# Mutating a helical minibinder against a MoaD/ThiS family protein

The binder covered a patch of β-sheet and adjoining loops on a MoaD/ThiS family protein from a Marinimicrobia bacterium. Leucine, methionine and proline side chains made this surface largely nonpolar, with an arginine and asparagines at its margins. All structures and binding changes described here came from computer prediction, and none was measured in a laboratory.

Target sequence: MTSSANTRISVNIRLNAQMTDILGTNRLTVNVDESSTVSDVKEEIKKNHPSIEIHLDGTLPVISGTMVNPDQVVEKGQEIAFLSPAAGG

Starting binder sequence: QSVVDAWRKAKDLLEKLAKRDPRNADLIAKLKEAVQRRMDKARDSDDETSEFAEEFAETILKILQDWLEKNGDISPDHLRKLITFLAS

Structure prediction before any mutation:
Amino acid sequence: MTSSANTRISVNIRLNAQMTDILGTNRLTVNVDESSTVSDVKEEIKKNHPSIEIHLDGTLPVISGTMVNPDQVVEKGQEIAFLSPAAGG
Amino acid sequence: QSVVDAWRKAKDLLEKLAKRDPRNADLIAKLKEAVQRRMDKARDSDDETSEFAEEFAETILKILQDWLEKNGDISPDHLRKLITFLAS
Repeated sequence: MTSSANTRISVNIRLNAQMTDILGTNRLTVNVDESSTVSDVKEEIKKNHPSIEIHLDGTLPVISGTMVNPDQVVEKGQEIAFLSPAAGG
Repeated sequence: QSVVDAWRKAKDLLEKLAKRDPRNADLIAKLKEAVQRRMDKARDSDDETSEFAEEFAETILKILQDWLEKNGDISPDHLRKLITFLAS
């Protein structure tokens, strides 16, 4: 959604080992509307990177060492890690 | 070795949290069991020094440190989510 009513923000994603191996990078930048949630960011990652979609299921979102709910609103420039229980990180 | 050390510190923090928050003692005990299983797995693994395994354990440790630093009650939902996550 690129509606003029919404500001777009960038958030940074830290990838685990498996997703890094698939994509060839340990970081992504994701653009979402202002007031987007962690869940919205996860869905945007799946849309932009279908190859890692299945590896994002069941992950635990962490921002700045804090476990966050999927409905928490993200802020510009935050780094979100999606921890995977199977890979140990 | 550093992976096992991180899990051991996590277990120690959970003991402190249980003393501070007796209402959640049962959930904290379950989380402590999940951490113990991760620590046992790390001790048995030849890949104990993996950078990714170390980052994972240290991230969990940081979550627990954050909970200890807050003087409020820990969310039972967050405890349950972390228990389920670590048991996966």

The binder met the target mainly through helices 3 and 4. Each trial introduced several mutations into the best binder so far, called the reference.

## Trial 1: Phe56Val and Ile63Arg

On binder helix 3, Phe56 lay against target Pro85 and Gly88, and Ile63 against target Met67. With valine and arginine in their places, predicted affinity decreased, and the reference stood. The variant could not be placed reliably on the target. Valine probably lacked the ring's reach, while arginine brought charge to a nonpolar contact.

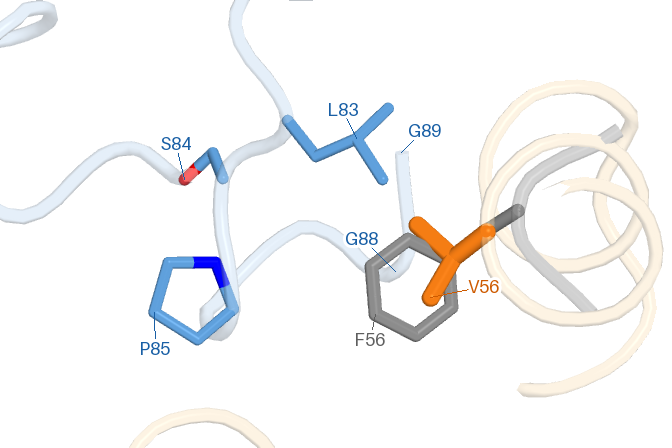
Phe56Val overlaid on the reference pose near target Leu83, Ser84 and Pro85, with the old side chain gray, the new one orange and target residues blue. Only one of the repeated predictions is pictured each time, with dashes for its possible hydrogen bonds; the description keeps to bonds found in a majority of the models.

## Trial 2: Glu55Lys, Asp66Val and Phe85Met

Binder Glu55 formed a salt bridge with target Arg14, Asp66 grazed target Gly65 and Thr66, and Phe85 covered target Leu60, Leu83, Ser84 and Pro85. Mutating all three brought a large predicted loss and left the binding mode uncertain. Lysine may have repelled target Arg14, although its effect was not isolated.

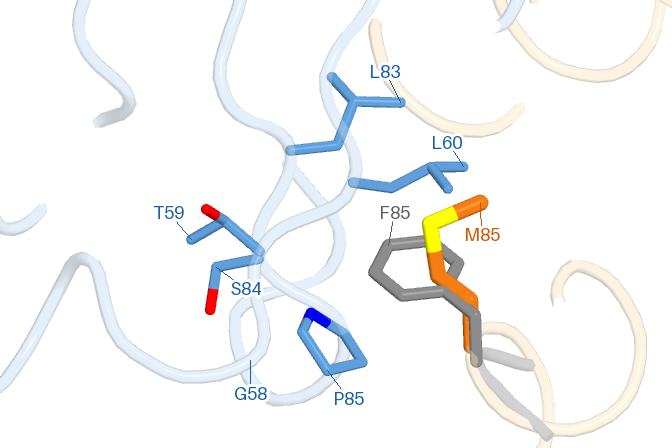
Phe85Met overlaid on the reference pose near target Leu60, Leu83 and Pro85.

## Trial 3: Phe56Tyr, His78Tyr and Lys81Glu

Tyrosines replaced Phe56, beside target Pro85, and His78, beside target Met67, while glutamate replaced Lys81, which hydrogen-bonded to target Asn69. Predicted affinity fell sharply, and no dependable complex emerged. Glutamate cannot donate lysine's hydrogen bond, and the tyrosines may have crowded their sites.

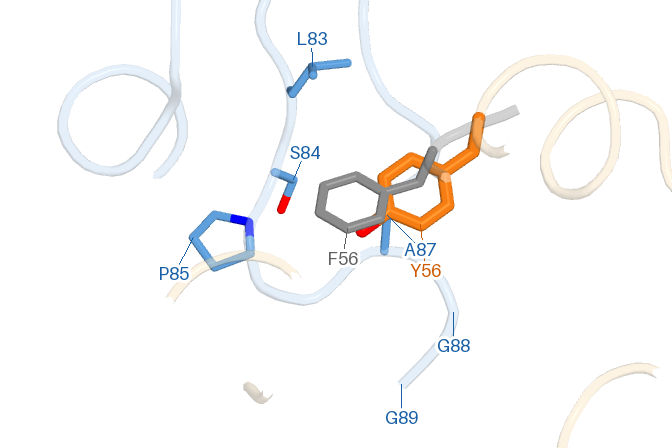
Phe56Tyr beside target Pro85, Ala87 and Gly88.

## Trial 4: Asp66Ser and Ser88Gln

Asp66 only brushed target Gly65 and Thr66, and Ser88, at the binder's C terminus, rested on target Pro85. The two mutations were predicted to improve binding, and both entered the reference. Ser66 and Gln88 kept the same partners, so the contacts did not explain the gain.

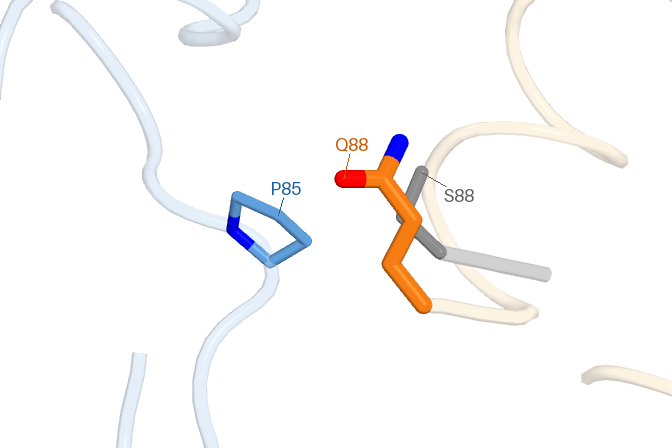
Ser88Gln beside target Pro85.

## Trial 5: Arg38Ile and Ile63Trp

Arg38 reached from binder helix 2 to hydrogen-bond with the backbone of target Pro85, while Ile63 touched target Met67. Isoleucine and tryptophan at these positions greatly decreased predicted affinity. The binder's placement became uncertain, perhaps because the indole was too bulky beside the methionine.

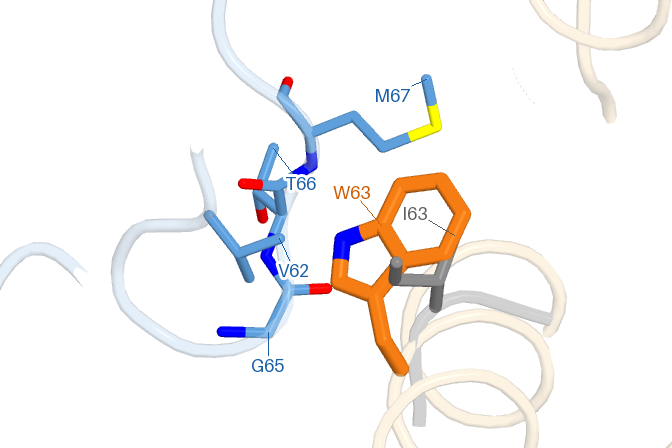
Ile63Trp overlaid on the reference pose near target Val62 and Met67.

## Trial 6: Thr59Asp, Lys81Arg and Phe85Leu

In the reference, Thr59 touched target Val62 and Leu83, Lys81 only skimmed target Met67 and Asn69, and Phe85 covered the patch around target Leu60. Predicted affinity rose with the three mutations, and all were carried forward.

Asp59 formed a salt bridge with target Arg14 while still touching Leu83. Arg81 lay against target Leu60 and Met67, showing that a long charged side chain can also supply packing. Leu85 retained target Leu60, Leu83 and Pro85. Elsewhere, binder Arg38 and Phe56 gained packing around target Pro85, possibly because the smaller leucine let the binder settle differently. No single mutation could be credited.

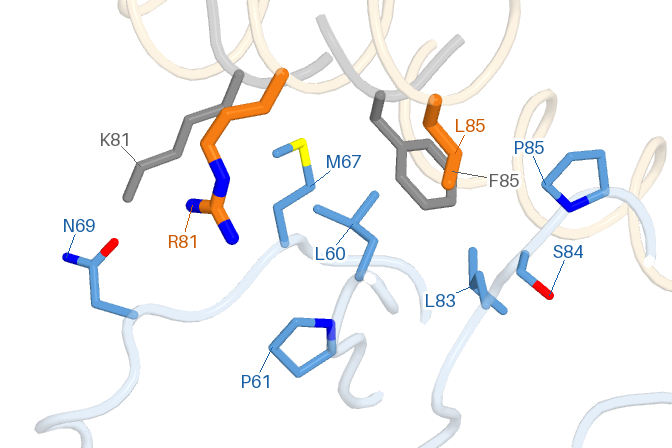
Phe85Leu and Lys81Arg among target Leu60, Met67, Leu83 and Pro85.

## Trial 7: His78Trp, Arg81Val and Leu85Gly

These mutations ran along helix 4, where His78 and Arg81 touched target Met67 and Leu85 covered target Leu60, Leu83 and Pro85. They were predicted to impair binding severely, and no reliable pose remained. Valine and glycine probably stripped away packing surface, and glycine also tends to destabilize helices.

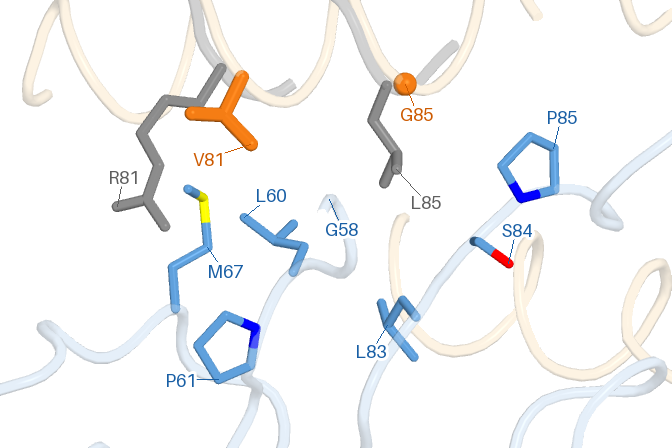
Arg81Val and Leu85Gly overlaid on the reference pose near target Leu60, Met67 and Leu83.

## Trial 8: Ile60Tyr, His78Ser and Gln88Val

Binder Ile60 lightly touched target Leu83, His78 met target Met67, and Gln88 met target Pro85. Their replacement caused a large predicted loss. The modelled complex was too uncertain to show why, though tyrosine may not have fitted the space left by isoleucine.

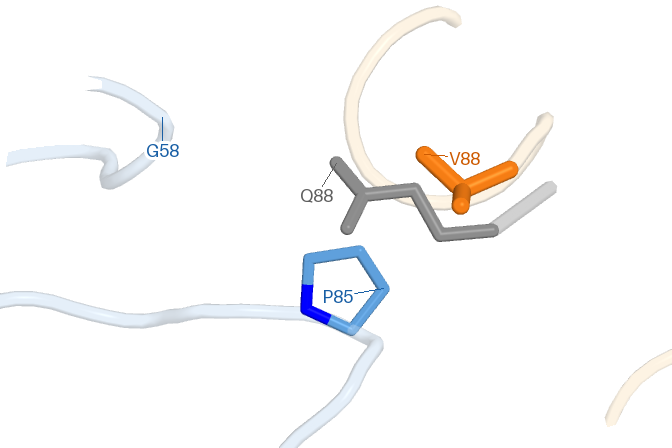
Gln88Val beside target Gly58 and Pro85.

## Trial 9: Phe56Leu and Trp67Lys

Both mutations removed aromatic rings from helix 3: Phe56 spanned target Leu83, Ser84 and Pro85, and Trp67 leaned on target Met67. Predicted affinity fell steeply. Leu56 merely grazed target Leu83, Lys67 found no lasting partner, and binder Arg38, Arg81 and Leu85 each lost packing. One or both rings probably helped seat the wider interface.

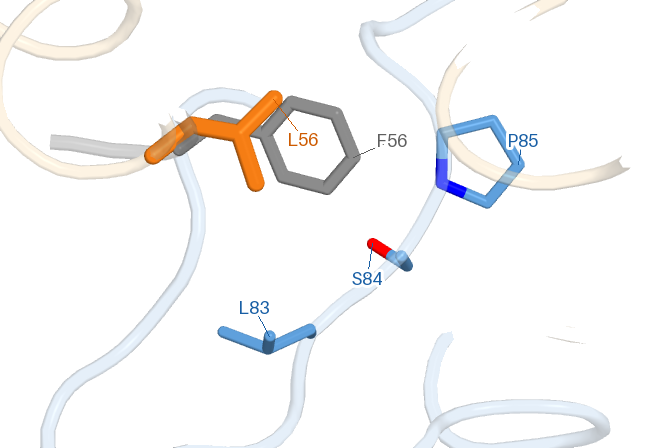
Phe56Leu beside target Leu83, Ser84 and Pro85.

## Trial 10: Glu55Asp, Phe56Thr and Leu85Asp

Binder Glu55 paired with target Arg14, while Phe56 and Leu85 shared target Leu83 and Pro85. The mutations produced a large decrease in predicted affinity, with no trustworthy pose. A likely cause was the cost of removing water from threonine and especially aspartate against a nonpolar patch.

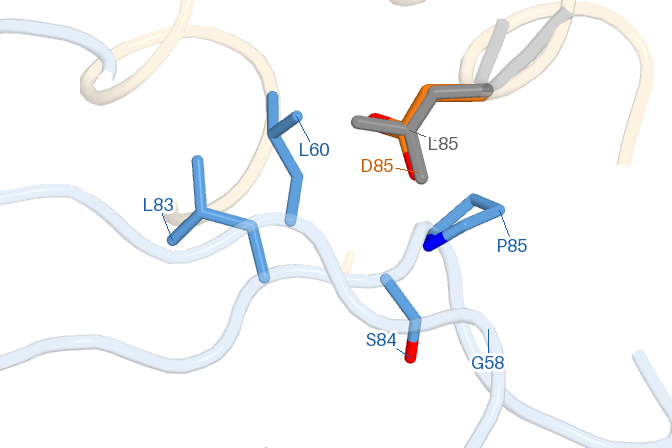
Leu85Asp overlaid on the reference pose near target Leu60, Leu83 and Pro85.

## Trial 11: Phe56Leu, Ser66His and Lys70Leu

Binder Phe56 covered target Leu83 through Pro85, whereas Ser66 and Lys70 scarcely reached target Thr66. Changing them was predicted to impair binding greatly. His66 packed against and hydrogen-bonded to target Thr66, but Leu70 made no steady contact, Leu56 only brushed target Ser84, and Arg38 lost its packing on target Pro85. The new peripheral bond apparently could not offset the missing ring.

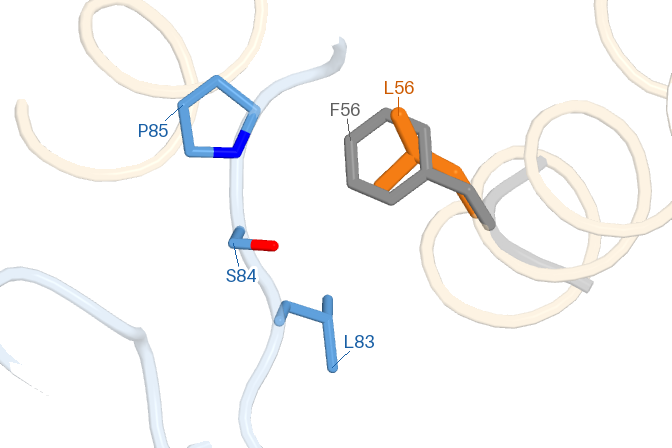
Phe56Leu with target Leu83, Ser84 and Pro85.

## Trial 12: Glu55Phe and Ile63Gln

Phenylalanine replaced a salt-bridge partner of target Arg14, and glutamine replaced the isoleucine on target Met67. A large predicted loss followed, and the binding mode was unresolved. Each side chain may have had unsuitable polarity for its neighbor.

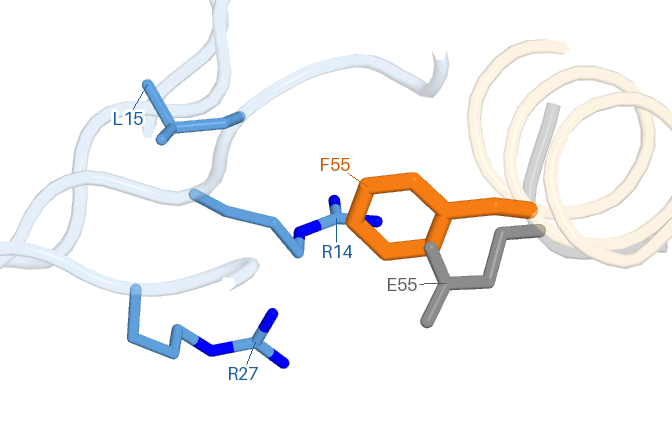
Glu55Phe overlaid on the reference pose near target Arg14, Leu15 and Arg27.

## Trial 13: Glu55Gln and His78Asn

Neutral amides replaced Glu55, paired with target Arg14, and His78, on target Met67. Predicted affinity increased, and the variant became the reference. Gln55 lay against the arginine without a salt bridge, and Asn78 kept the methionine contact. With binder Asp59 already pairing with that arginine, a second negative charge may have been dispensable, though the contacts left the gain itself unexplained.

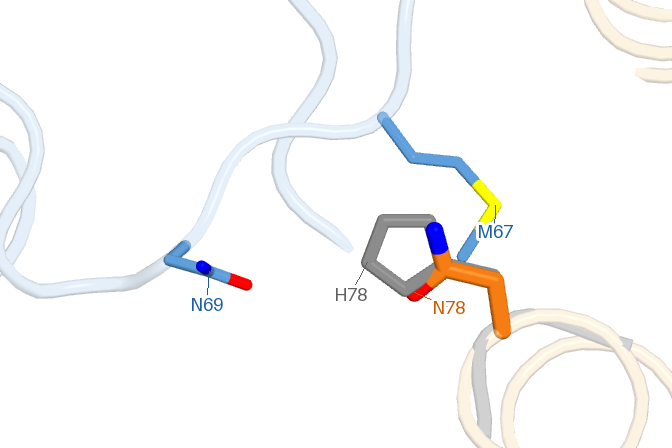
His78Asn beside target Met67 and Asn69.

## Trial 14: Arg38Met and Ile63Trp

Binder Arg38 rested on target Pro85, and Ile63 on target Met67. With methionine and tryptophan, predicted affinity fell far below the reference, and no reliable complex formed. The resemblance to trial 5 cast suspicion on the tryptophan, although Arg38 was lost both times.

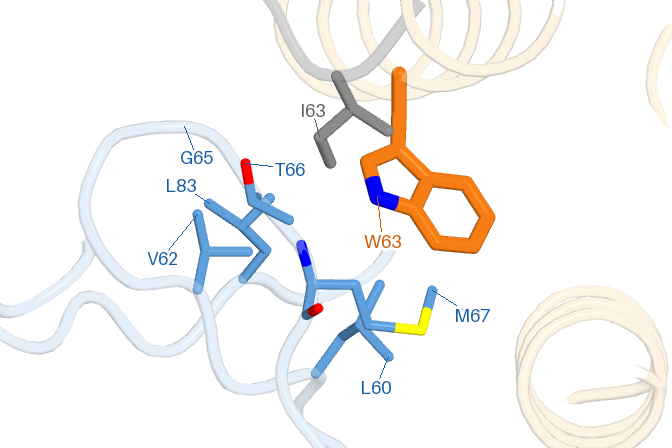
Ile63Trp among target Leu60, Val62, Met67 and Leu83.

## Trial 15: Asp59Trp, Ile63Tyr and Gln88Trp

Large aromatics replaced Asp59, which bridged to target Arg14, Ile63, which touched target Met67, and Gln88, which touched target Pro85. The predicted loss was severe and the pose indeterminate. Tryptophan could not preserve the salt bridge, and the added bulk probably held the surfaces apart.

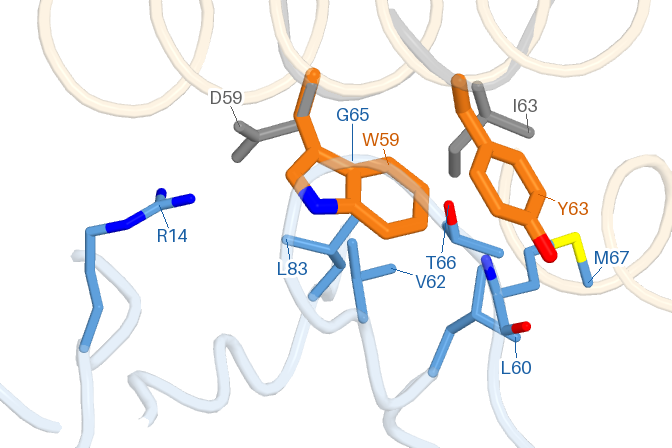
Asp59Trp and Ile63Tyr overlaid on the reference pose near target Arg14, Met67 and Leu83.

## Trial 16: Thr49Val, Lys62Glu and Pro76Ala

Binder Lys62 just reached target Gly65, while Thr49, in a loop, and Pro76, in helix 4, had no persistent target contact. The mutations gave a predicted gain and were all retained. Glu62 sat more firmly against the glycine, and Val49 and Ala76 stayed off the interface. The closer contact may have helped, as may a steadier helix with alanine in place of proline.

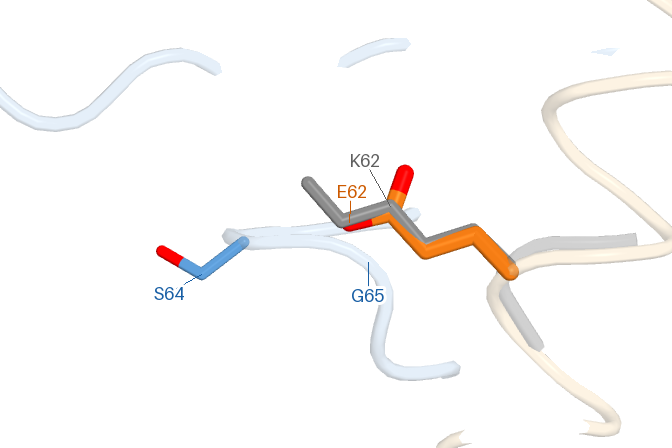
Lys62Glu beside target Ser64 and Gly65.

## Trial 17: Ala29Arg and Arg38His

On binder helix 2, Ala29 had no regular partner on the target, and Arg38 touched target Pro85. Predicted affinity was essentially unchanged, so the reference was kept. Arg29 also found no partner, and His38 only grazed the proline, suggesting that this contact contributed little.

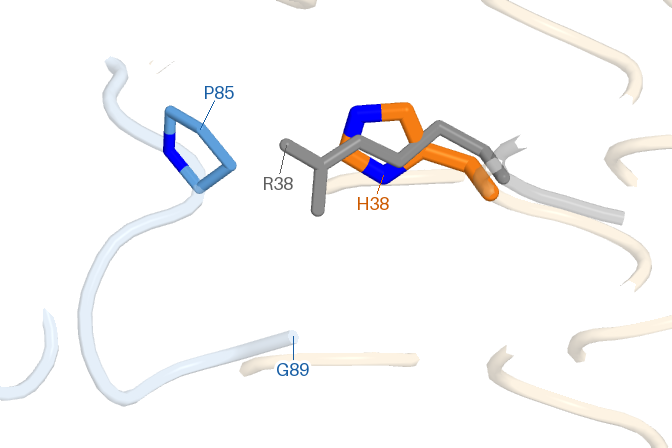
Arg38His beside target Pro85 and Gly89.

## Trial 18: Ile60Met, Glu62Leu and Arg81Met

Binder Ile60 skimmed target Leu83, and Glu62 lay on target Gly65. Arg81, besides covering target Leu60 and Met67, by now hydrogen-bonded to target Asn69 and the Val68 backbone. Replacing the three sharply decreased predicted affinity.

Met81 kept the packing but lost the hydrogen bonds, which suggested that arginine's polar tip mattered. Other changes may have contributed: Met60 and Leu62 touched the target only lightly, and binder Arg38, Phe56 and Gln88 lost contacts, although Leu82 gained packing on target Met67.

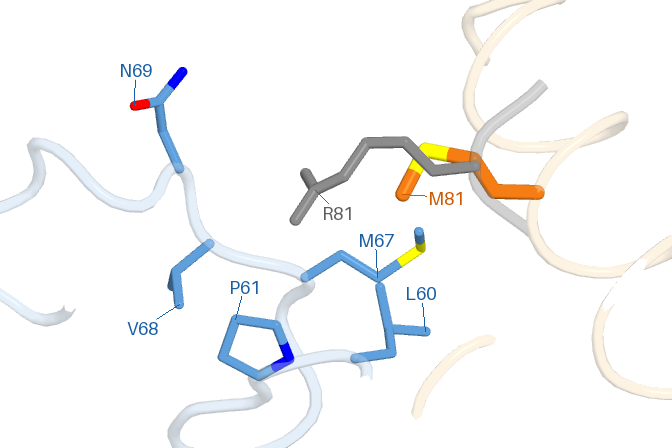
Arg81Met among target Leu60, Met67, Val68 and Asn69.

## Trial 19: Leu82Glu and Gln88Met

Binder Leu82 bordered target Leu60 and Met67, while Gln88 rested on target Pro85 and, in this reference, hydrogen-bonded to the target Gly58 backbone. The mutations were predicted to impair binding strongly, leaving no dependable pose. Glutamate probably put charge too near the nonpolar patch, and methionine lacked the amide for the backbone bond.

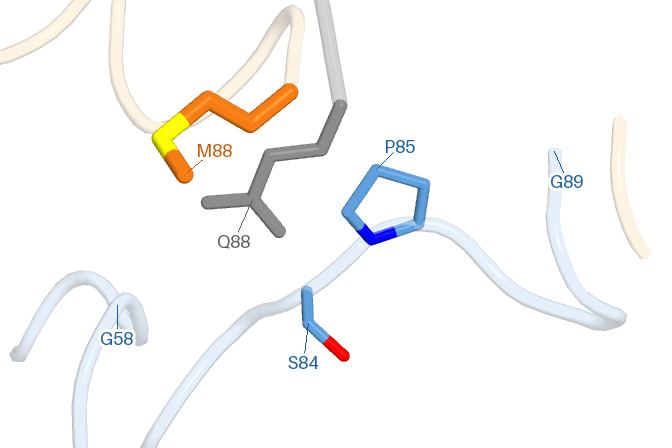
Gln88Met overlaid on the reference pose near target Gly58 and Pro85.

## The accumulated mutations

The best design came from trial 16, with a large predicted gain in affinity over the start. It carried Thr49Val, Glu55Gln, Thr59Asp, Lys62Glu, Asp66Ser, Pro76Ala, His78Asn, Lys81Arg, Phe85Leu and Ser88Gln.

Final binder sequence: QSVVDAWRKAKDLLEKLAKRDPRNADLIAKLKEAVQRRMDKARDSDDEVSEFAEQFAEDILEILQSWLEKNGDISADNLRRLITLLAQ

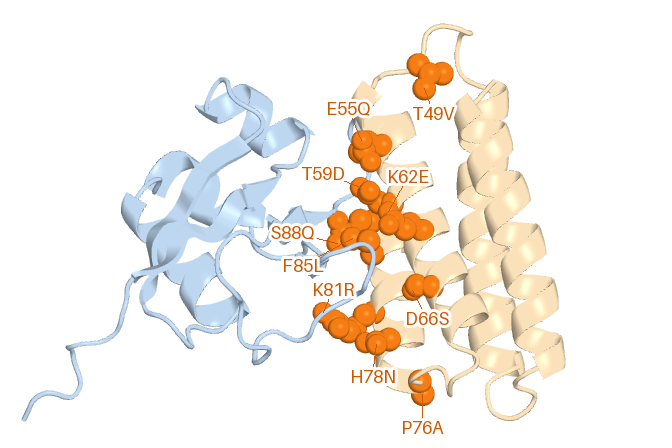
The final complex, with the target pale blue, the binder pale orange and side chains that differ from the start as orange spheres.

## What the target wanted from a binder

The predictions favored a closely fitted nonpolar center. Binder Phe56 and Leu85 covered the surface around target Leu83 and Pro85, while Ile63 and Trp67 met target Met67. Binder Phe52 lay on target Asn16, Ala17 and Thr20 but was never varied.

Around this center, the predictions favored polar side chains: Asp59 and Gln55 at target Arg14, Glu62 at target Gly65, and Asn78 at target Met67. Arg81 and Gln88 combined packing with hydrogen bonds, the former to target Val68 and Asn69 and the latter to target Gly58.

The predictions disfavored replacing binder Phe56, even with leucine or tyrosine, putting aromatic or polar residues at position 63, removing the polar tip of Arg81, and placing acids at positions 82 or 85. Because mutations always came in groups, these preferences were inferences, best supported at positions 56 and 63, where every substitution accompanied a predicted loss.